Fitting a helical minibinder to an exo-alpha-sialidase

A surface that mixes aromatic rings with histidines, amides and acids poses two chemical problems. A binder must cover the nonpolar patches closely, and it must offer new hydrogen bonds to the polar groups that it separates from water. The target here, an exo-alpha-sialidase, presented such a surface to a 93-residue minibinder. Nothing was measured in the laboratory; all structures and effects on binding were computed.

Target sequence: MRIHLRATASLVALFTLSLTGCTAPAPPSTGTDHADVKPHVHAIVPAPGGDGFLLGTHDGLYTATAEGQLGARVGRDDLDAMGLTAVGGELIASGHPGARTPTELGEGNLGIIRSPDGGVTWEPVAFTGEKDFHALAAGPDGTLYGQATDNNVLLTSTDLGTTWTPTGAGLLVFGLAVDATGRIVASTQQGPQASTDGGRSFVPLPDAPTLYPIASSPDNQRLIGVDNDGTIWISTAGATQWVNVGTVHRAAQAITVTDTGDILVVDDSGLTLLPG

Starting binder: DAARNQFHLLRRTVLEERGRPAARELLERVDEAYAAYRRGDLEGSMRLLEEVDALALEASRRHKGPFAAFVAGVFAGEQVYALRRELERQRAQ

This is the structural model for those sequences.
């Protein structure tokens, strides 16, 4: 049975009552107590320029330490970060605005937004108010790949998300990761598939395990995924083999791996760090 | 419309399970939930989405061998979660 915990088990409205002096239009989240350990996490990226992690959640971005300890919300923005990836020291995201998300980032759908400061501030970049990307990945040369919810077209950008064009493939992807050779691996209903031609065509990976969630390390030298038995698998760039590196005991919401091989995995009970 | 796009994504996810009896029932429930949404019956739509979630989870448990059945069940559940949040937001307006 899936459990979608929204971080509010027993802390009804212990939102920021204490800030009555400013008459804020909406109370901020109570994101610093027990309820915040439970927000649903859509993605994890190793923090650009740091040694910890950023978690894209339904209630803003959160930090986690290099030791896997949940930290605070990044800034005040409570955006629902459905897709999140890092490229060139910056964050690229998509999803839905929260109550404190600046209105210029879009009504309903964020499109593609970009942050140069670790998620503290965001700029609208493309498809503002129009598209909602649930899958986003960055390749080794800064090329972005993504799929929005409105169709099965895989899109790519070579200018940090400013313009997007179809790759030529039309398949429903549940997740994307790109390795250092430029190979794109997609989680699909027919199993894992890969493209070696920039996303123009995909073929099955017959020797790969099930892979959802799936991610790549920031240097794209490692791909990581979780199979339906809870086994964690890693493949190095260009390799056809996947190596068992651990196990999770609950359904993973998100997973990532650092350039040194450290693994962070999140489920509905919290964060688990597996040292490399 | 964010909700419409998310309904269409959920429907596409269920269609890829075609040929299975559980998939037909899932598709019918998704279409009923969408029809309720189109009529403005947000409570009815959300209730039907709970049925989609339950059916998708049951289908994923019965098909532990095939990767597609497991991932589709989990992915559909994530889509139902997101969609219910959007419908709750609209109702609150």
């Amino acid at each position: 049975m899936r459990i979608h915990l929204r971080a509010t088990a027993s802390l009804v409205a212990l939102f920021t009552l204490s800030l009555t002096g400013c008459t804020a239009p909406a109370p901020p989240s109570t994101g610093t107590d027990h309820a915040d350990v439970k927000p649903h996490v859509h993605a994890i990226v190793p923090a650009p320029g740091g040694d910890g992690f950023l978690l894209g959640t339904h209630d803003g971005l959160y930090t986690a330490t290099a030791e896997g300890q949940l930290g605070a919300r990044v800034g005040r923005d409570d955006l629902d970060a459905m897709g999140l990836t890092a490229v060139g020291g910056e964050l690229i995201a998509s999803g839905h605005p929260g109550a404190r998300t600046p209105t210029e980032l879009g009504e309903g759908n964020l499109g593609i937004i970009r942050s140069p400061d670790g998620g503290v501030t965001w700029e609208p970049v493309a498809f503002t108010g129009e598209k909602d990307f649930h899958a986003l990945a960055a390749g080794p040369d800064g090329t972005l790949y993504g799929q929005a919810t409105d169709n099965n077209v895989l899109l790519t950008s070579t200018d940090l998300g400013t313009t997007w064009t179809p790759t030529g493939a039309g398949l429903l992807v549940f997740g994307l990761a790109v390795d250092a050779t430029g190979r794109i691996v997609a989680s699909t209903q027919q199993g894992p598939q890969a493209s070696t031609d920039g996303g123009r065509s995909f073929v099955p990976l017959p020797d790969a395990p099930t892979l959802y969630p799936i991610a790549s390390s920031p240097d794209n030298q490692r791909l990581i995924g979780v199979d339906n038995d809870g086994t964690i698998w890693i493949s190095t760039a260009g390799a056809t083999q996947w190596v068992n590196v651990g196990t999770v005991h609950r359904a993973a919401q998100a997973i990532t791996v650092t350039d040194t091989g450290d693994i962070l995995v999140v489920d509905d009970s919290g964060l688990t760090l597996l040292p490399g | 419309d964010a909700a419409r796009n998310q309904f269409h994504l959920l429907r596409r996810t269920v269609l890829e399970e075609r040929g299975r009896p559980a998939a037909r029932e899932l598709l019918e429930r998704v279409d009923e939930a969408y029809a309720a949404y189109r009529r403005g019956d947000l409570e009815g739509s959300m209730r039907l989405l709970e049925e989609v979630d339950a059916l998708a989870l049951e289908a994923s448990r019965r098909h532990k061998g095939p990767f597609a059945a497991f991932v589709a069940g989990v992915f559909a559940g994530e889509q139902v979660y997101a969609l219910r949040r959007e419908l709750e937001r609209q109702r609150a307006q």

In the starting model, helix 1 of the binder placed Asn5, Leu9 and Arg12 along the target loop from Thr149 to Asn152. Helix 4 laid Val71, Val74 and Phe75 over the target's Phe174 and Tyr212, then continued toward its His40 and His58. Each trial was compared with the parent sequence, meaning the best design up to that point.

Trial 1 changed leucine 9 to proline and arginine 84 to valine, and the model suggested that this greatly hindered recognition of the target. Leu9 had rested against target Thr149, whereas Arg84 had no lasting partner. The variant could not be placed reliably. Proline lacks the backbone amide hydrogen that a helix uses, so distortion of helix 1 was a plausible cause.

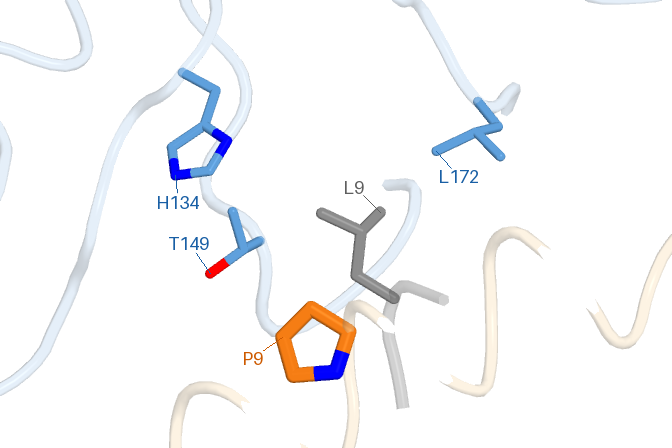
Leucine 9 to proline, with the old side chain in gray, the new one in orange and target His134, Thr149 and Leu172 in blue. Here and below, any dashes link polar atoms that lie close in one sampled model; the discussion ignores those that don't recur across predictions.

Trial 2 assessed arginine 12 to leucine with valine 71 to isoleucine; the binder was predicted to fall far short of the parent sequence. Arg12 had hydrogen-bonded to the target's Asn152 and Thr149 backbone while lying against Asn151, and Val71 had touched target Phe174. No dependable complex emerged. A leucine side chain cannot form those bonds, although the larger isoleucine may also have contributed.

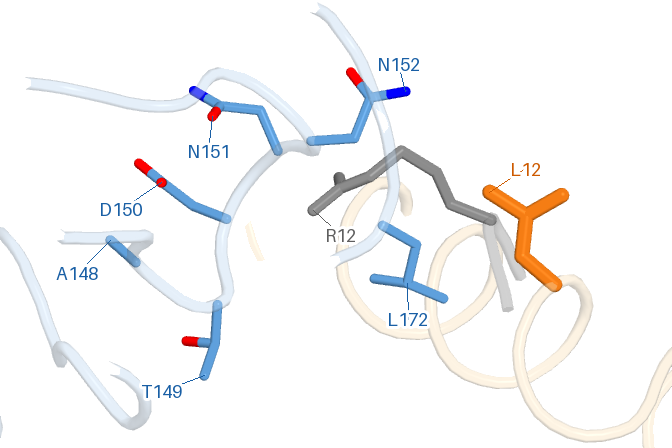
Arginine 12 to leucine, beside target Thr149, Asn151 and Asn152.

In trial 3, alanine 72 to asparagine with glutamate 88 to tryptophan was worth examining because it severely impaired predicted binding. Ala72 had grazed target Phe174 and Gln189, and Glu88 had made no steady contact. These sparse contacts did not explain the loss, and the variant's position was too uncertain to show whether either larger side chain caused crowding.

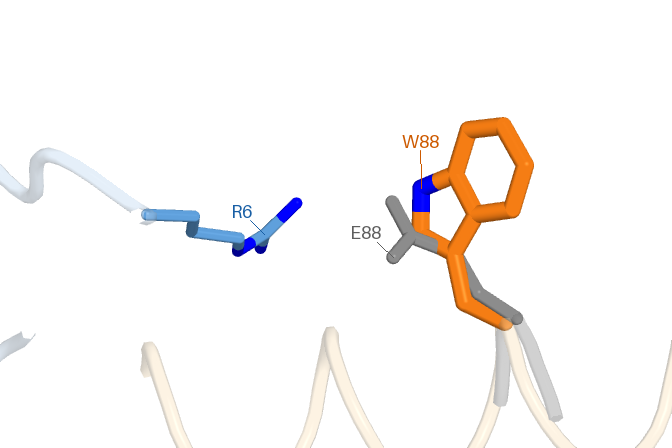
Glutamate 88 to tryptophan near target Arg6, with the variant superimposed on the parent's pose.

Under arginine 12 to leucine and aspartate 53 to arginine, in trial 4, the interface was expected to become much weaker. Asp53, on helix 3, had held no regular contact with the target, and the model found no convincing arrangement for the variant. The mutation shared with trial 2 cast suspicion on the loss of Arg12's hydrogen bonds.

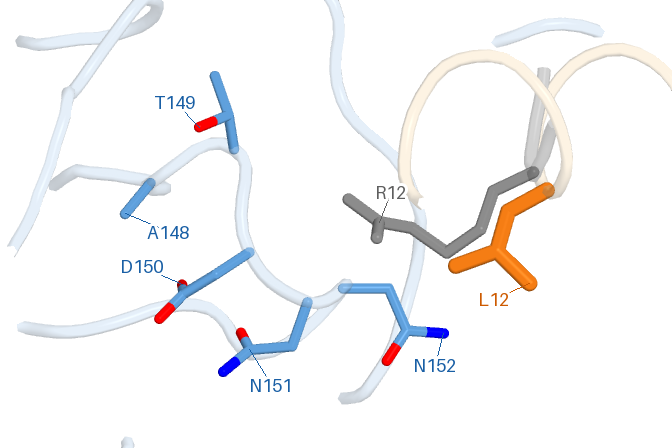
Arginine 12 to leucine, with target residues Ala148 through Asn152.

The trial 5 variant, arginine 12 to methionine with aspartate 53 to glutamine, was predicted to engage the target far less strongly than the parent sequence did. Its contacts could not be assigned. Methionine is long and flexible like arginine but has no side-chain hydrogen-bond donor, which suggested that reach alone did not satisfy the target's polar loop.

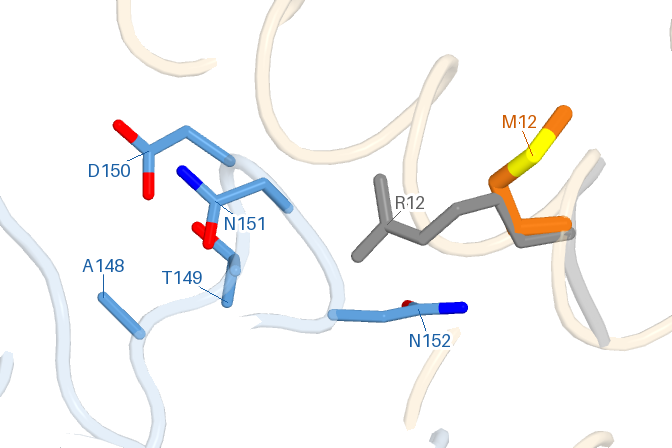
Arginine 12 to methionine, overlaid on the parent's pose beside target Thr149 and Asn152.

With leucine 9 to threonine and valine 74 to leucine, in trial 6, the modelled binder appeared to bind less tightly. The original residues had met target Thr149 and Tyr212, respectively; where their replacements sat was unclear. Threonine offers less nonpolar surface than leucine and suits a helix less well, while a longer side chain at position 74 may have fitted poorly against the tyrosine ring.

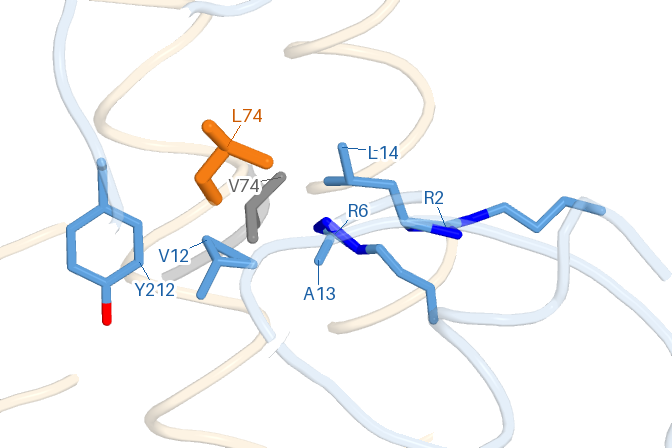
Valine 74 to leucine, with target residues including Arg2, Arg6 and Tyr212.

For trial 7, the model suggested that arginine 12 to lysine with leucine 57 to tyrosine sharply hindered recognition. Leu57, on helix 3, had lain against target Met1 and Arg2, and the variant had no well-defined binding position. Lysine keeps the positive charge but lacks arginine's flat guanidinium group, which can donate hydrogen bonds to separate partners at once. Either that difference or the bulk of tyrosine could have mattered.

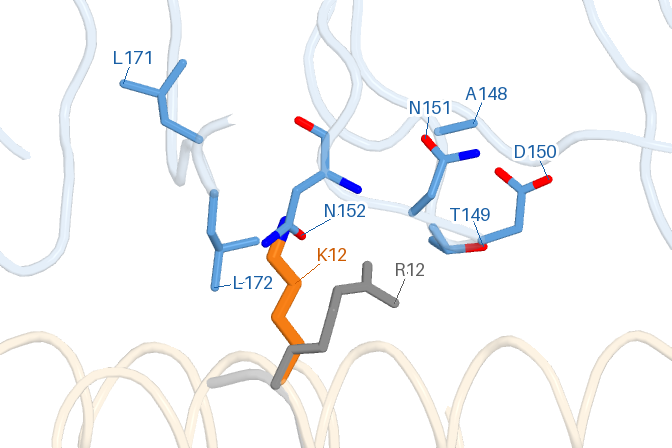
Arginine 12 to lysine, overlaid on the parent's pose near target Thr149, Asn152 and Leu172.

Trial 8 assessed arginine 12 to tyrosine with valine 74 to tyrosine; in the prediction, the binder greatly underperformed the parent sequence. Neither new ring could be located with confidence. One replaced a flexible partner of the target's polar loop, and the other replaced a compact neighbor of target Tyr212, so both contacting helices may have been disturbed.

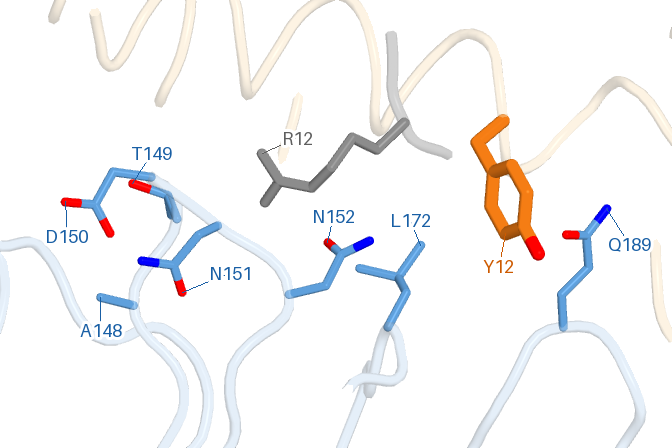
Arginine 12 to tyrosine, among target Thr149, Asn152, Leu172 and Gln189.

In trial 9, arginine 12 to glutamine with glutamate 78 to aspartate merited attention because it greatly impaired computed binding. Glu78 had hydrogen-bonded to target His40, but no trustworthy geometry was obtained for the variant. Both replacements were polar yet shorter than the originals, and they may have failed to reach the same partners.

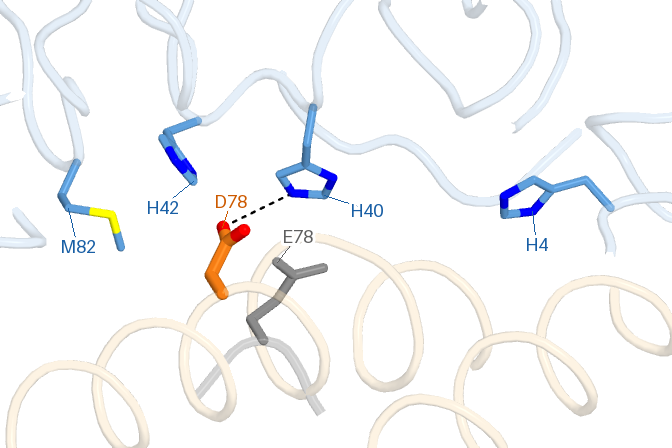
Glutamate 78 to aspartate, with target His4, His40, His42 and Met82.

Under arginine 12 to lysine and alanine 68 to leucine, in trial 10, the predicted interface became far weaker. Ala68 had fitted against target Gln189, where leucine may have lacked room, although the variant's placement was too doubtful to tell. Lysine had again accompanied a large loss, hinting that charge alone was insufficient at position 12.

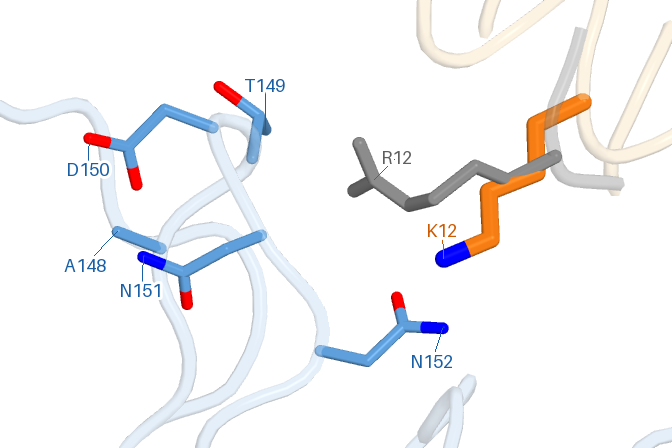
Arginine 12 to lysine, alongside target residues Ala148 through Asn152.

The trial 11 variant, asparagine 5 to tryptophan with alanine 68 to tyrosine, was computed to engage the target much less strongly than the parent sequence did. Small side chains next to target Asp150 and Gln189, respectively, had given way to large rings, and the model settled on no clear complex. Crowding at either polar loop was a reasonable inference.

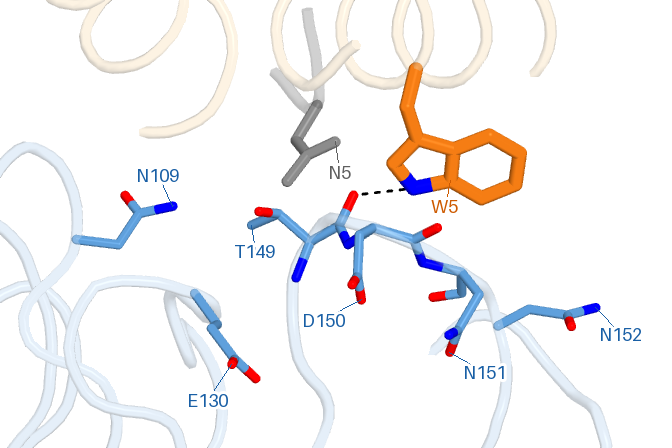
Asparagine 5 to tryptophan, near target Asn109, Thr149 and Asp150.

With aspartate 53 to arginine and proline 66 to aspartate, in trial 12, the modelled binder appeared to bind far more tightly. Neither original residue had contacted the target steadily. Arg53 now brushed target Ala251 and Asp268, and Asp66, in the loop before helix 4, brushed target Asn228. The binder also shifted, bringing its Ala2 against target His96 and its Gln6 into packing and hydrogen bonding with target His134.

Attraction between Arg53 and the target's Asp268, or a more flexible binder loop without proline, might have encouraged this seating, but the two effects could not be separated. Arg53 was evidently tolerated here, which strengthened the case against Leu12 in trial 4. Both mutations were carried forward in the new parent sequence.

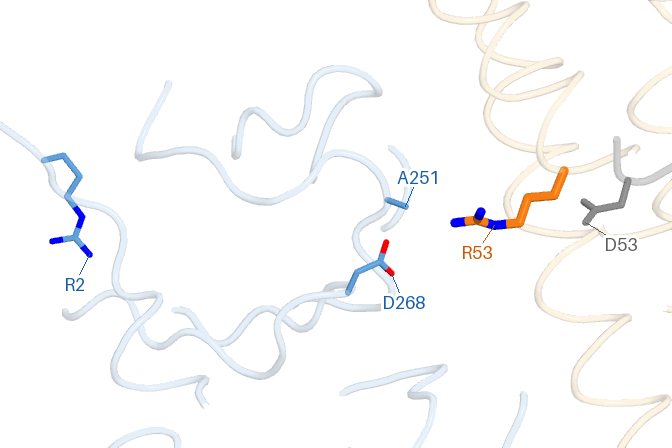
Aspartate 53 to arginine, with target Arg2, Ala251 and Asp268.

In trial 13, the model suggested that asparagine 5 to arginine with arginine 61 to glutamate strongly hindered recognition. Asn5 had lightly touched target Asn109, Thr149 and Asp150, while Arg61 had leaned on target Arg250 despite their like charges. Glutamate might have relieved that repulsion, yet the variant could not be positioned reliably. Lost packing or excess bulk at position 5, as suspected in trial 11, may have outweighed any benefit.

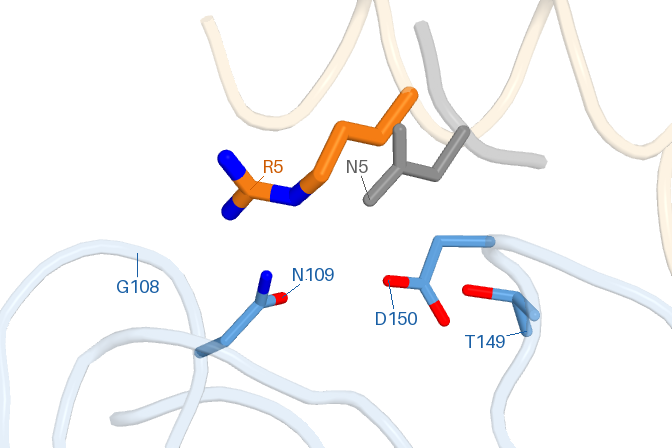
Asparagine 5 to arginine, overlaid on the parent's pose near target Gly108, Asn109, Thr149 and Asp150.

Trial 14 assessed arginine 12 to threonine with phenylalanine 67 to leucine; the binder was predicted to underperform the parent sequence by a wide margin. Thr12 kept a backbone hydrogen bond to target Gln189 but lost the bonds to Thr149 and Asn152. Leu67 still met target Phe174 and Tyr212 but no longer reached Thr210 and Leu211. The binder moved, and its Ala2 left target His96. Both smaller side chains thus gave up contacts, and either could have caused the decline.

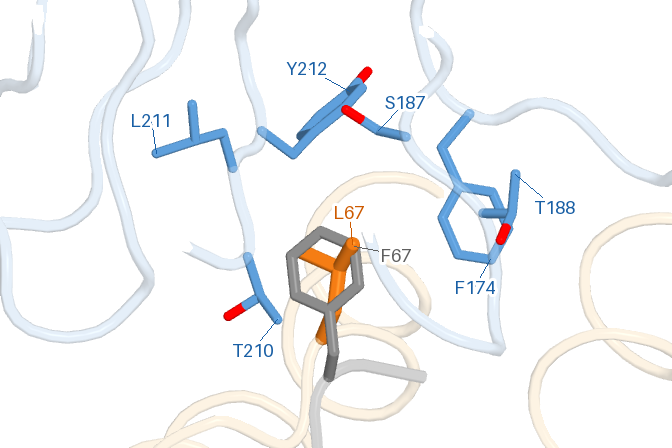
Phenylalanine 67 to leucine, among target Phe174, Thr210, Leu211 and Tyr212.

In trial 15, aspartate 66 to asparagine with valine 71 to threonine deserved a look because it impaired predicted binding. Position 66 lost its slight contact with target Asn228. Val71 had touched target Phe174 and Tyr212, whereas Thr71 touched Phe174 and Gln189, perhaps because a hydroxyl suited the aromatic patch poorly. As the binder shifted, its Thr13 and Ser60 gained hydrogen bonds to target Gln189 and Asn228, but its Ala2 and Gln6 lost their histidine partners. The new bonds apparently did not compensate.

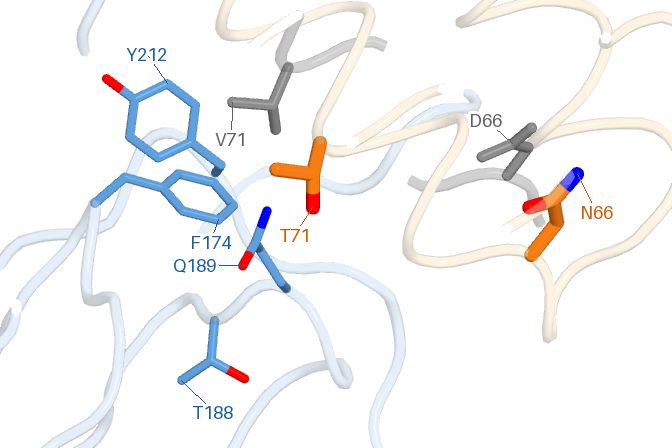
Valine 71 to threonine and aspartate 66 to asparagine, with target Phe174, Thr188, Gln189 and Tyr212.

Under arginine 12 to glutamine and glutamate 78 to histidine, in trial 16, the interface was expected to become weaker. Gln12 only skimmed target Leu172 and Gln189, making none of arginine's hydrogen bonds. His78 lay against target His42 and Met82, whereas Glu78 had lain against His40. The binder's Leu9 also parted from target Thr149, and its Gln6 lost the bond to target His134, suggesting that helix 1 had loosened.

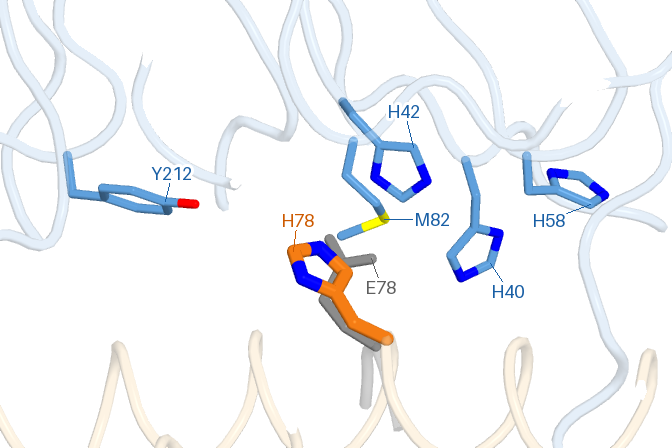
Glutamate 78 to histidine, near target His40, His42, His58 and Met82.

The trial 17 variant, alanine 2 to proline with alanine 82 to tyrosine, was predicted to engage the target more strongly than the parent sequence did. Pro2 kept alanine's contact with target His96 and added Gly108. Tyr82 reached the same histidine from a position that had lacked a steady partner, and the binder's Gln6 moved its hydrogen bond from target His134 to His96. Target Arg250 lost both a hydrogen bond with binder Ser60 and the nearby like charge of binder Arg61.

Enclosing the target's His96 from both helices plausibly explained the gain, though neither mutation was tested alone. Proline is also easier to accommodate at the start of a helix than farther in, as at position 9. Both mutations were kept.

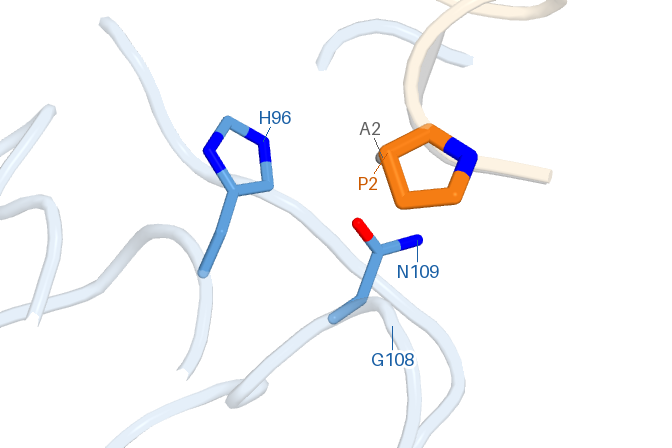
Alanine 2 to proline, beside target His96, Gly108 and Asn109.

The best design overall therefore combined alanine 2 to proline, aspartate 53 to arginine, proline 66 to aspartate and alanine 82 to tyrosine. Its interface was modelled with confidence, and it was predicted to bind far better than the starting design.

Final binder: DPARNQFHLLRRTVLEERGRPAARELLERVDEAYAAYRRGDLEGSMRLLEEVRALALEASRRHKGDFAAFVAGVFAGEQVYYLRRELERQRAQ

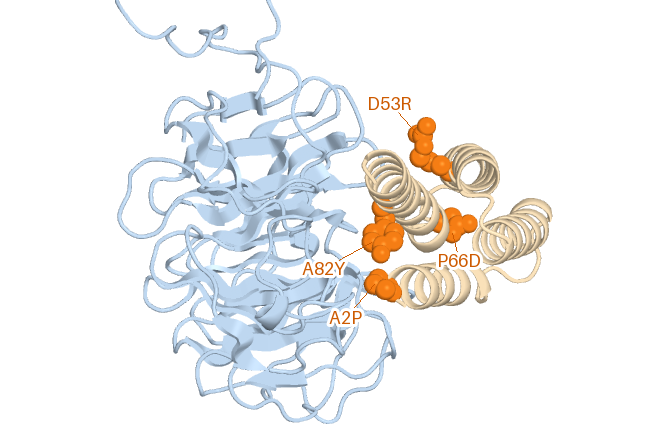
The final complex, with the target in pale blue, the binder in pale orange and side chains that differ from the start as orange spheres.

The predictions favored a binder with a nonpolar center and well-placed polar groups around it. On helix 4, Phe67, Val71, Val74 and Phe75 covered the target's Phe174 and Tyr212, with Phe70 against target Asn228. Farther along, Glu78 hydrogen-bonded to target His40 and His42, and Tyr81 and Arg85 met target His58. On helix 1, the preference was for leucine at position 9 and for arginine at position 12, a long hydrogen-bond donor for the target's Thr149 backbone and Asn152. Every variant lacking that arginine fared worse, although each carried a second mutation. The favored design also gathered Pro2, Gln6 and Tyr82 around target His96, and retained Arg53 and Asp66 together at the margin.

With the caution that paired mutations require, the predictions argued against proline within helix 1, bulky side chains at binder positions 5, 68 and 74, a smaller one at 67, a polar one at 71, and replacement of Glu78 or, most consistently, Arg12.